# Side-chain changes in a minibinder for methylmalonyl-CoA epimerase

The target was methylmalonyl-CoA epimerase from Mycobacteriaceae.

Target sequence: MTMLTVTAPATVDLEDLEQQTVSALADRLRDDHGCELTDSQPRPSEWGNEYQLAPTGRIIVDSHQNTLTVRLRDLAVDAHDLFVAVSSELEQQYDELSTEIG

Starting binder sequence: SLEAELDAAWEVYKREGLAEEFREFERELRALADKYGPRDPEALERESEALLRRYLGGLPHYEVFRRMVERRVRRAAAA

This is the structural model for those sequences.
């Protein structure tokens, strides 16, 4: 399963980064794949913050210190291409972000 | 399943206006995991249990969230 890992400097508000990351993903999923967030607020889970998409799918974000990890579940989408695009957008918005797609 | 129980519990918390307090609990829980993680798993377990009781003690669905937190803490301690 492909993950996007975003590591930020300590000066970056990680909650803000999570919201920007989810927004960038959600916009692309809506525009290119017809999937929309059902709620801008996540549900708690043992794996992190879960954002539900309609008609199907979830964005799962977990955070540790300066790092977010992002996964997609229950979507028939090329996660790698999506994460490359989101990584590029985030790197334009924030100085000194490090992103990794694995 | 825990996922189904969490769905139901979370709908109650949203309806009762408890979501923001729960997010505050989660911020503190994340800070504990960052502080203690695999270096001191017993402290993480003890402090997270105390935190859970402080924020959610006496609220509906406490056991559901306790089980969720237990799983998160086990992963953080094993990392």
């Amino acid at each position: 399963m492909t993950m996007l890992t975003v590591t930020a400097p300590a000066t970056v508000d990680l909650e803000d980064l999570e919201q920007q990351t989810v927004s960038a993903l959600a916009d692309r999923l809506r525009d290119d794949h017809g999937c929309e967030l059902t709620d801008s607020q996540p549900r708690p889970s043992e794996w992190g913050n879960e954002y539900q998409l309609a008609p199907t799918g979830r964005i799962i974000v977990d955070s540790h210190q300066n790092t977010l990890t992002v996964r997609l579940r229950d979507l028939a989408v090329d996660a790698h291409d999506l994460f490359v695009a989101v990584s590029s957008e985030l790197e334009q918005q924030y100085d000194e972000l490090s992103t990794e797609i694995g | 399943s825990l996922e189904a129980e969490l769905d139901a519990a979370w709908e109650v918390y949203k309806r009762e206006g408890l979501a923001e307090e729960f997010r505050e609990f989660e911020r503190e829980l994340r800070a504990l995991a960052d502080k203690y993680g695999p270096r001191d798993p017993e402290a993480l377990e003890r402090e997270s249990e105390a935190l859970l009781r402080r924020y959610l003690g006496g609220l509906p669905h406490y056991e559901v969230f306790r089980r969720m937190v237990e799983r998160r803490v086990r992963r953080a301690a094993a990392a």

All structures and effects on binding described here were computed, not measured in an experiment.

1. The first candidate carried E26K+D34E+R72T. Binder E26 had grazed target P44 and N49, D34 had packed on target Q65 and hydrogen-bonded to its backbone, and R72 had engaged target S45 and E46. Compared with the starting binder, the candidate showed a large loss of predicted affinity. No reliable binding arrangement emerged, and the fault could not be assigned to one change. The starting binder remained the working design.

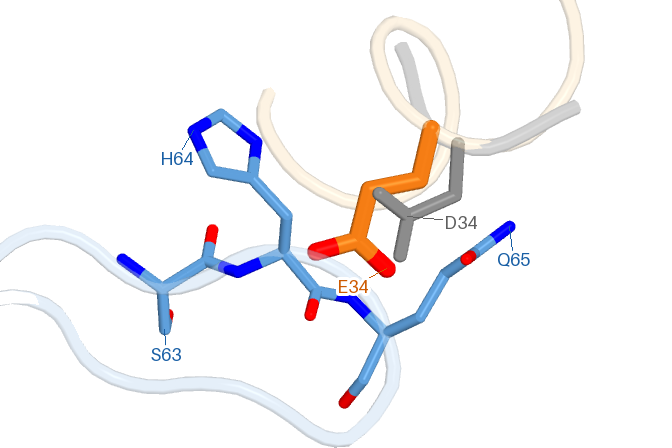
D34E overlaid on the earlier pose near target S63, H64 and Q65, with the old side chain gray, the new one orange and target residues blue. These views use one predicted model apiece and draw its polar contacts as dashes; some don't hold up in repeat predictions, and the text doesn't count them.

2. E26R alone replaced the helix 2 glutamate that had brushed target P44 and N49. In a word, the predicted binding was better. The arginine hydrogen-bonded to target Q41 and the P42 backbone, and lay against P42 and P44. Nearby, binder R30 gained a salt bridge to target E18, although R27 stopped packing on target E15. Arginine probably suited the site because it could both cover proline rings and donate hydrogen bonds. This candidate became the working design.

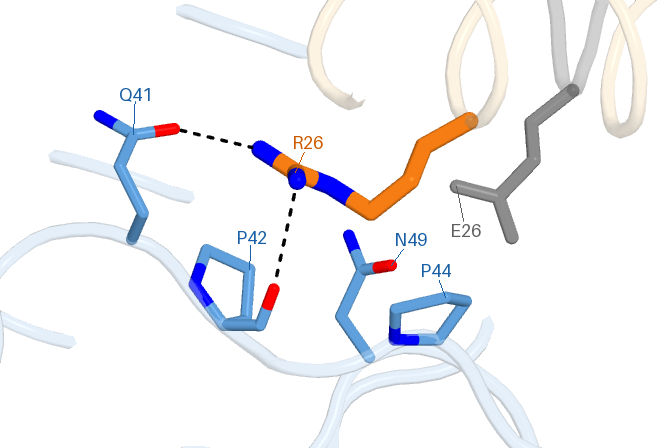
E26R with target Q41, P42, P44 and N49.

3. E3D+K14P+R30M altered three charged binder residues. E3 had paired with target R43, K14 with target D39, and R30 with target E18, while R30 also hydrogen-bonded to target S63 and the V61 backbone. Once these changes were made, the binder was expected to grip far more loosely. Its placement became uncertain. Methionine could not reproduce arginine's polar bonds, and proline may have disrupted helix 1, but these effects were not separated.

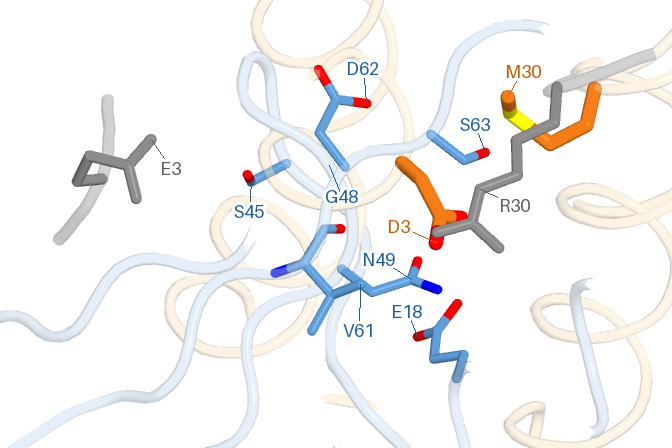
R30M and E3D overlaid on the earlier pose, with target E18, S45, G48, N49, V61, D62 and S63.

4. R23Q exchanged a helix 2 arginine that had formed a salt bridge with target E15. The complex was predicted to form much less readily. Q23 hydrogen-bonded to the backbone of target P42, and binder R26 and R30 took over the pairing with E15. On helix 1, however, L6, D7 and W10 lost contacts with target R43, R58 and P42, respectively. In this setting, the new bonds apparently did not make up for the losses, and the change was dropped.

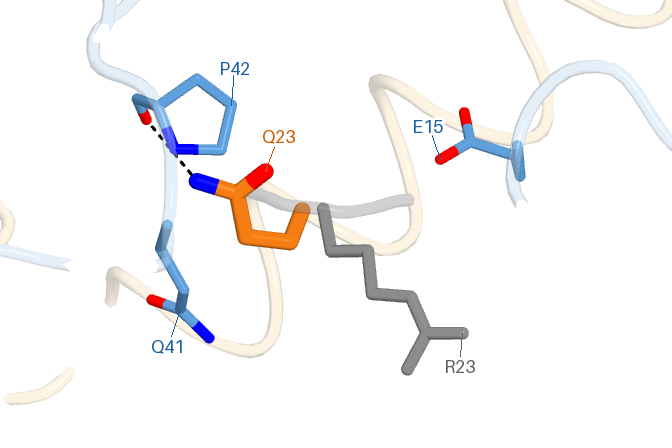
R23Q with target E15, Q41 and P42.

5. K14V put valine in place of the helix 1 lysine that had paired with target D39. When it was modeled, the complex was strongly destabilized. No dependable pose was found. Valine could not keep the salt bridge, which may have helped to position this version of the binder.

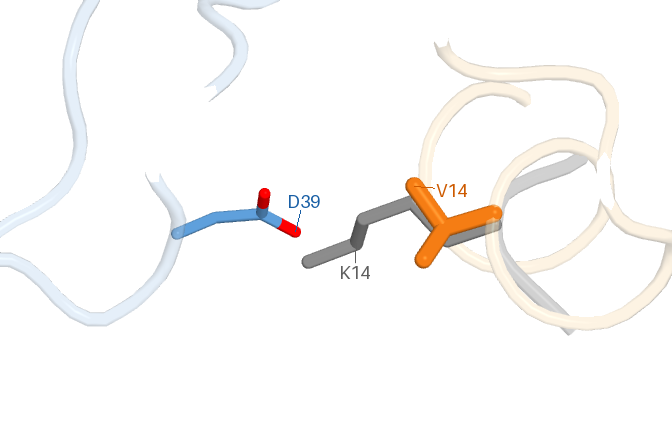
K14V overlaid on the earlier pose, with target D39.

6. The next candidate carried E3D+D7A+R72W. Binder E3 had paired with target R43, D7 with target R43 and R58, and R72 had contacted target S45 and E46. Against the working design, it showed essentially no change in predicted affinity. It bound in a different pose, however: D3 paired with target R28 and packed on A85, A7 grazed target S88, and W72 had no lasting partner. The result therefore did not show that the original interface tolerated these changes, and they were not kept.

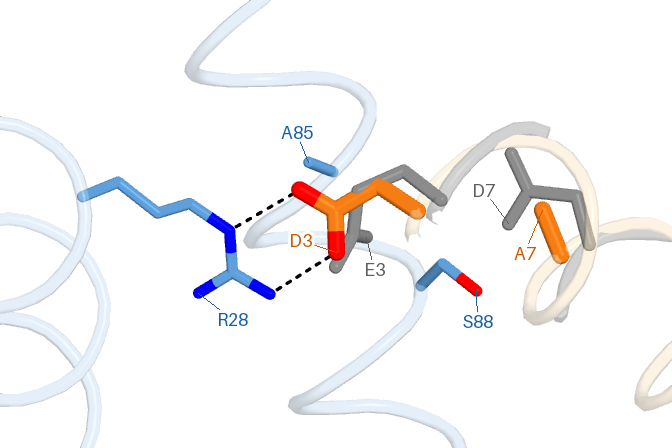
E3D and D7A with target R28, A85 and S88, the old binder being overlaid on the new pose.

7. In E3F+L6K+R75N, the replaced binder residues were E3 and L6, both contacting target R43, and R75, which had engaged target E46, W47 and D62. The verdict on predicted binding was much worse. The binder could not be placed with confidence. Trading an acid and a leucine for phenylalanine and lysine beside a target arginine was plausibly unfavorable, as was shortening R75, but no change was isolated.

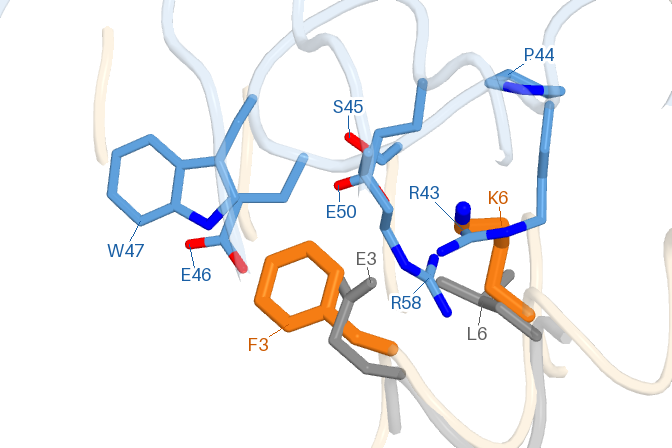
E3F and L6K overlaid on the earlier pose, with target R43, P44, S45, E46, W47, E50 and R58.

8. R23Q+A33F+V69T combined the replacement of binder R23, partner of target E15, with changes at two positions that had no persistent target contact. With these in place, the binder was predicted to grip more tightly. Q23 again bonded to the target P42 backbone, F33 grazed target S63, and T69 made no stable contact. The pose shifted: binder E3 switched from target R43 to R58, while L2 and L6 gained packing on target E46 and S45. Since R23Q alone had been harmful, one or both companion changes evidently mattered, perhaps by altering how the helices sat. All three were carried into the new working design.

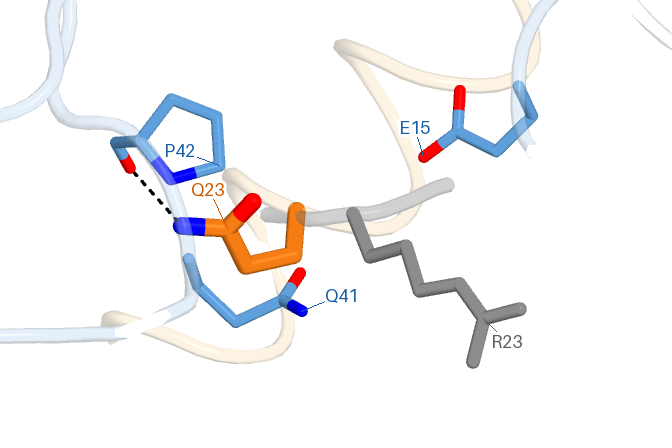
R23Q with target E15, Q41 and P42.

9. K14V was tried on this working design, in which binder K14 had no regular target partner. The complex was expected to form about as readily as before. V14 also lacked a partner. Binder E3 moved from target R58 to S45 and E46, and D7 and E11 lost their salt bridges to target R43. The contrast with candidate 5 suggested that the lysine mattered when it was paired with target D39. The change was not adopted.

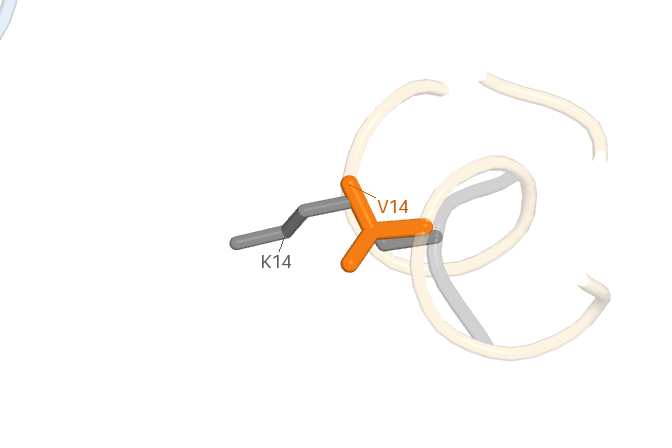
K14V, with no target residue near enough to be drawn.

10. R27E+R39F+F65E changed binder residues that had packed on target E15, grazed target Q65 and packed on target P44, respectively. Modeling indicated a greatly destabilized complex. No trustworthy pose resulted. A glutamate facing target E15 and another replacing an aromatic ring against proline were both plausible causes, though neither was tested alone.

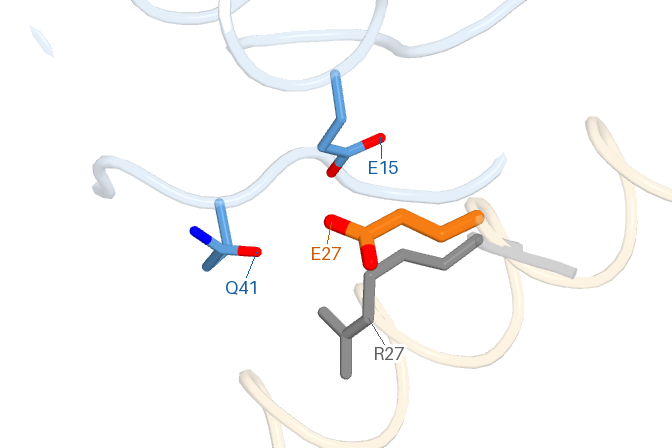
R27E overlaid on the earlier pose, with target E15 and Q41.

11. R30H+D34H+R72N came next. Binder R30 had paired with target E15 and E18, hydrogen-bonded to S63 and packed on L14. D34 had rested on target Q65, and R72 had paired with target D62 while packing on E46 and G48. Relative to the working design, predicted affinity fell sharply. In a shifted pose, H30 only brushed target S63, H34 packed on target A10, and N72 bonded to the target E46 backbone. The shorter, largely uncharged replacements for the arginines made none of their salt bridges, which probably contributed.

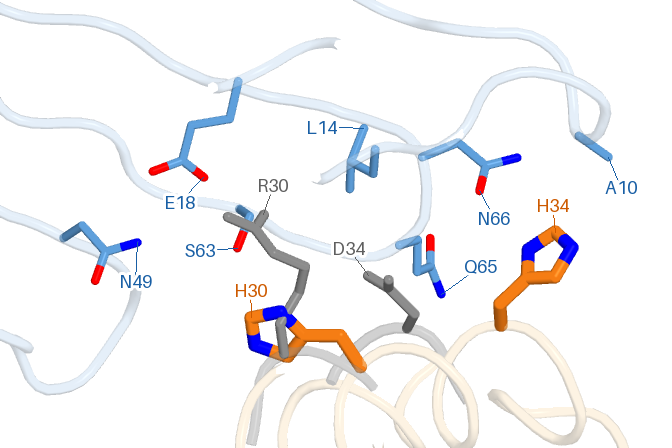
R30H and D34H with target A10, L14, E18, N49, S63, Q65 and N66.

12. Q23R+R26F+F33V altered three residues of binder helix 2. Q23 had bonded to the target P42 backbone, R26 had paired with target E15 and packed on P42 and N49, and F33 had lightly touched target S63. In short, the predicted binding was far worse. No convincing arrangement was found. Phenylalanine could supply packing but not arginine's charge or hydrogen bonds, making R26F a reasonable, though unproven, suspect.

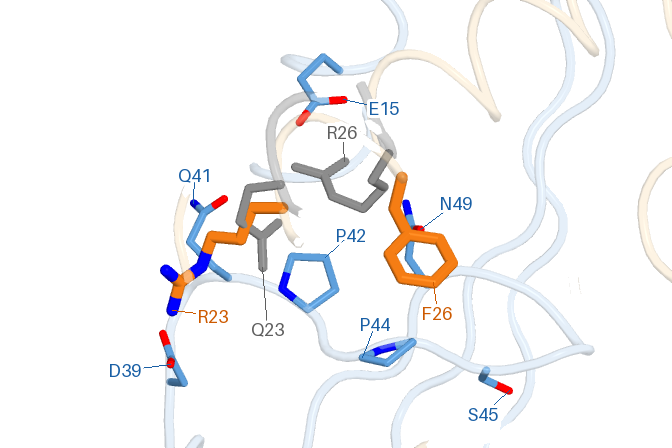
R26F and Q23R overlaid on the earlier pose, with target E15, D39, Q41, P42, P44, S45 and N49.

13. S48A changed a serine in binder helix 3 that had no sustained contact with the target. After this change, the modeled grip was much looser. A48 had no such contact either. Elsewhere, binder L2, E11 and Q23 lost interactions, while E3, W10 and K14 gained others. These exchanges did not clearly explain the loss.

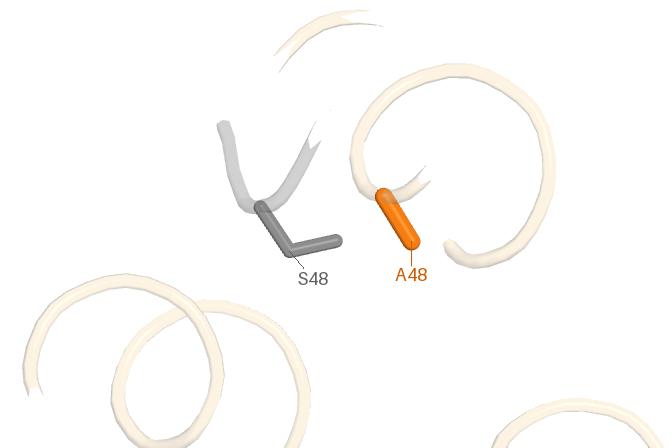
S48A, with no target residue near enough to be drawn.

14. E3S replaced the helix 1 glutamate that had formed a salt bridge with target R58. The complex was computed to form far less readily. S3 only skimmed target E46, and binder R26 lost its packing on target N49. Serine probably lacked the charge and reach needed to secure this end of the helix.

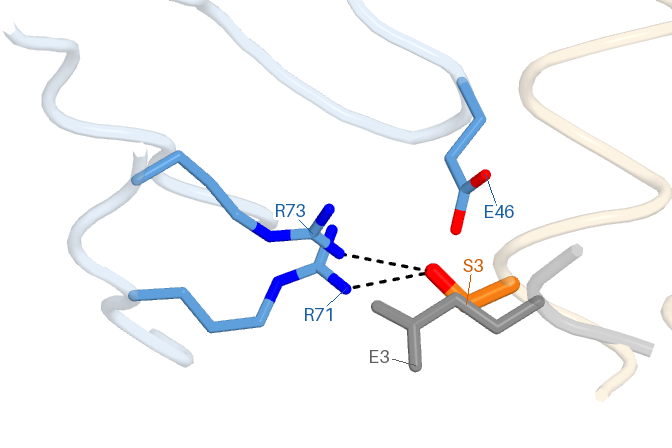
E3S with target E46, R71 and R73, the old binder being overlaid on the new pose.

15. E3G+R26K+D34E changed the binder residues that had paired with target R58, paired with target E15 and packed on target Q65, respectively. In the model, the complex was severely destabilized. The binder found no well-defined position. Removing the acid at position 3 might have been enough, given candidate 14, so the result did not establish whether lysine could stand in for R26.

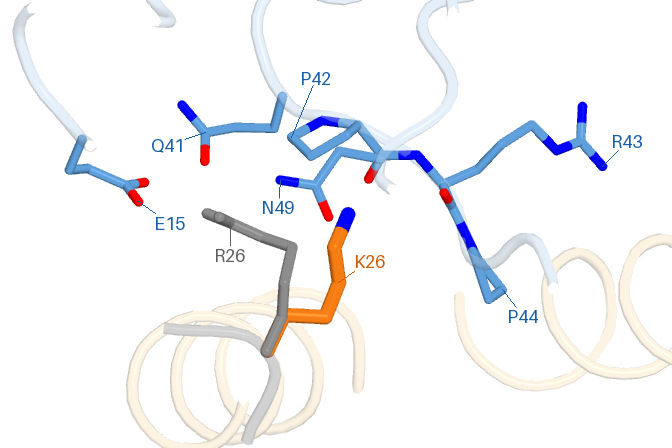
R26K overlaid on the earlier pose, with target E15, Q41, P42, R43, P44 and N49.

16. F33S+M68R+R72H replaced binder F33, at the edge of target S63; M68, which had covered target P44, S45 and E46; and R72, the partner of target D62. Compared with the working design, the candidate lost much of its predicted affinity. Its pose was unresolved. A charge in methionine's packing site and a shorter residue at position 72 could each have been costly, but their shares were unknown.

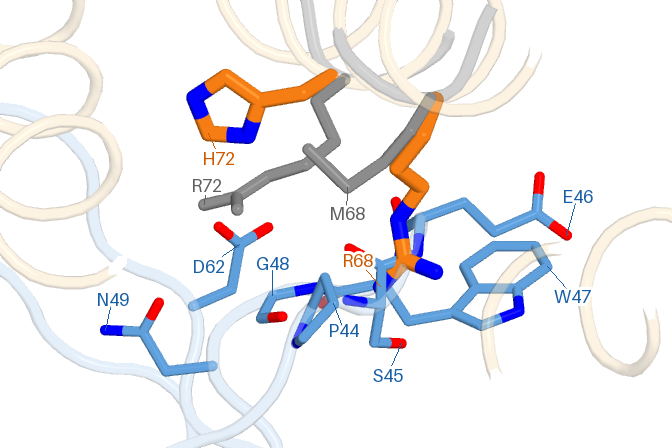
M68R and R72H overlaid on the earlier pose, with target P44, S45, E46, W47, G48, N49 and D62.

The best design overall was candidate 8, carrying R23Q+E26R+A33F+V69T. It had a confidently modeled interface and was predicted to bind far better than the starting binder.

Final binder sequence: SLEAELDAAWEVYKREGLAEEFQEFRRELRALFDKYGPRDPEALERESEALLRRYLGGLPHYEVFRRMTERRVRRAAAA

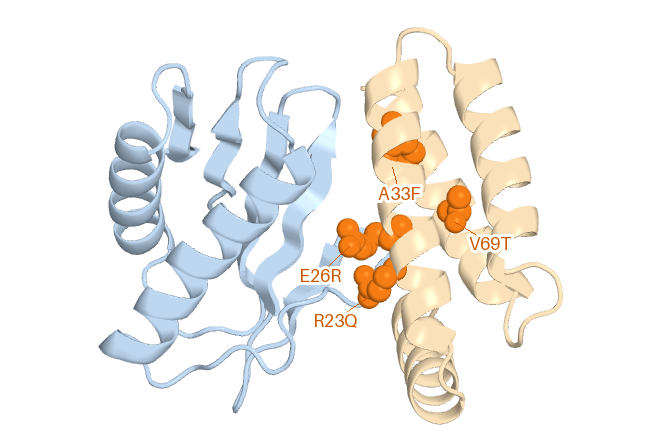
The whole final complex, with the target pale blue, the binder pale orange and side chains that differ from the start as orange spheres.

The predictions favored a binder that enclosed the target loop from Q41 to G48. Nonpolar binder residues L6, W10, F22, F65 and M68 packed around target P44. Acidic side chains on helix 1 met the target's arginines, with E3 at R58, and D7 and E11 at R43. Arginines on helix 2 faced the target's acidic helix: R26 reached E15 while packing on P42, and R30 bridged E15 and E18. On helix 4, R71, R72 and R75 engaged target E46, W47 and D62. Single changes gave the clearest support for arginine over glutamate at binder position 26 and glutamate over serine at position 3.

The predictions disfavored combinations that put charges in the nonpolar patch or shortened the arginines at binder positions 30 and 72, though those changes were never isolated. They also favored keeping binder S48, despite its lack of target contacts. Other preferences depended on context: Q23 was favored only alongside F33 and T69, and K14 was dispensable only when it no longer paired with target D39.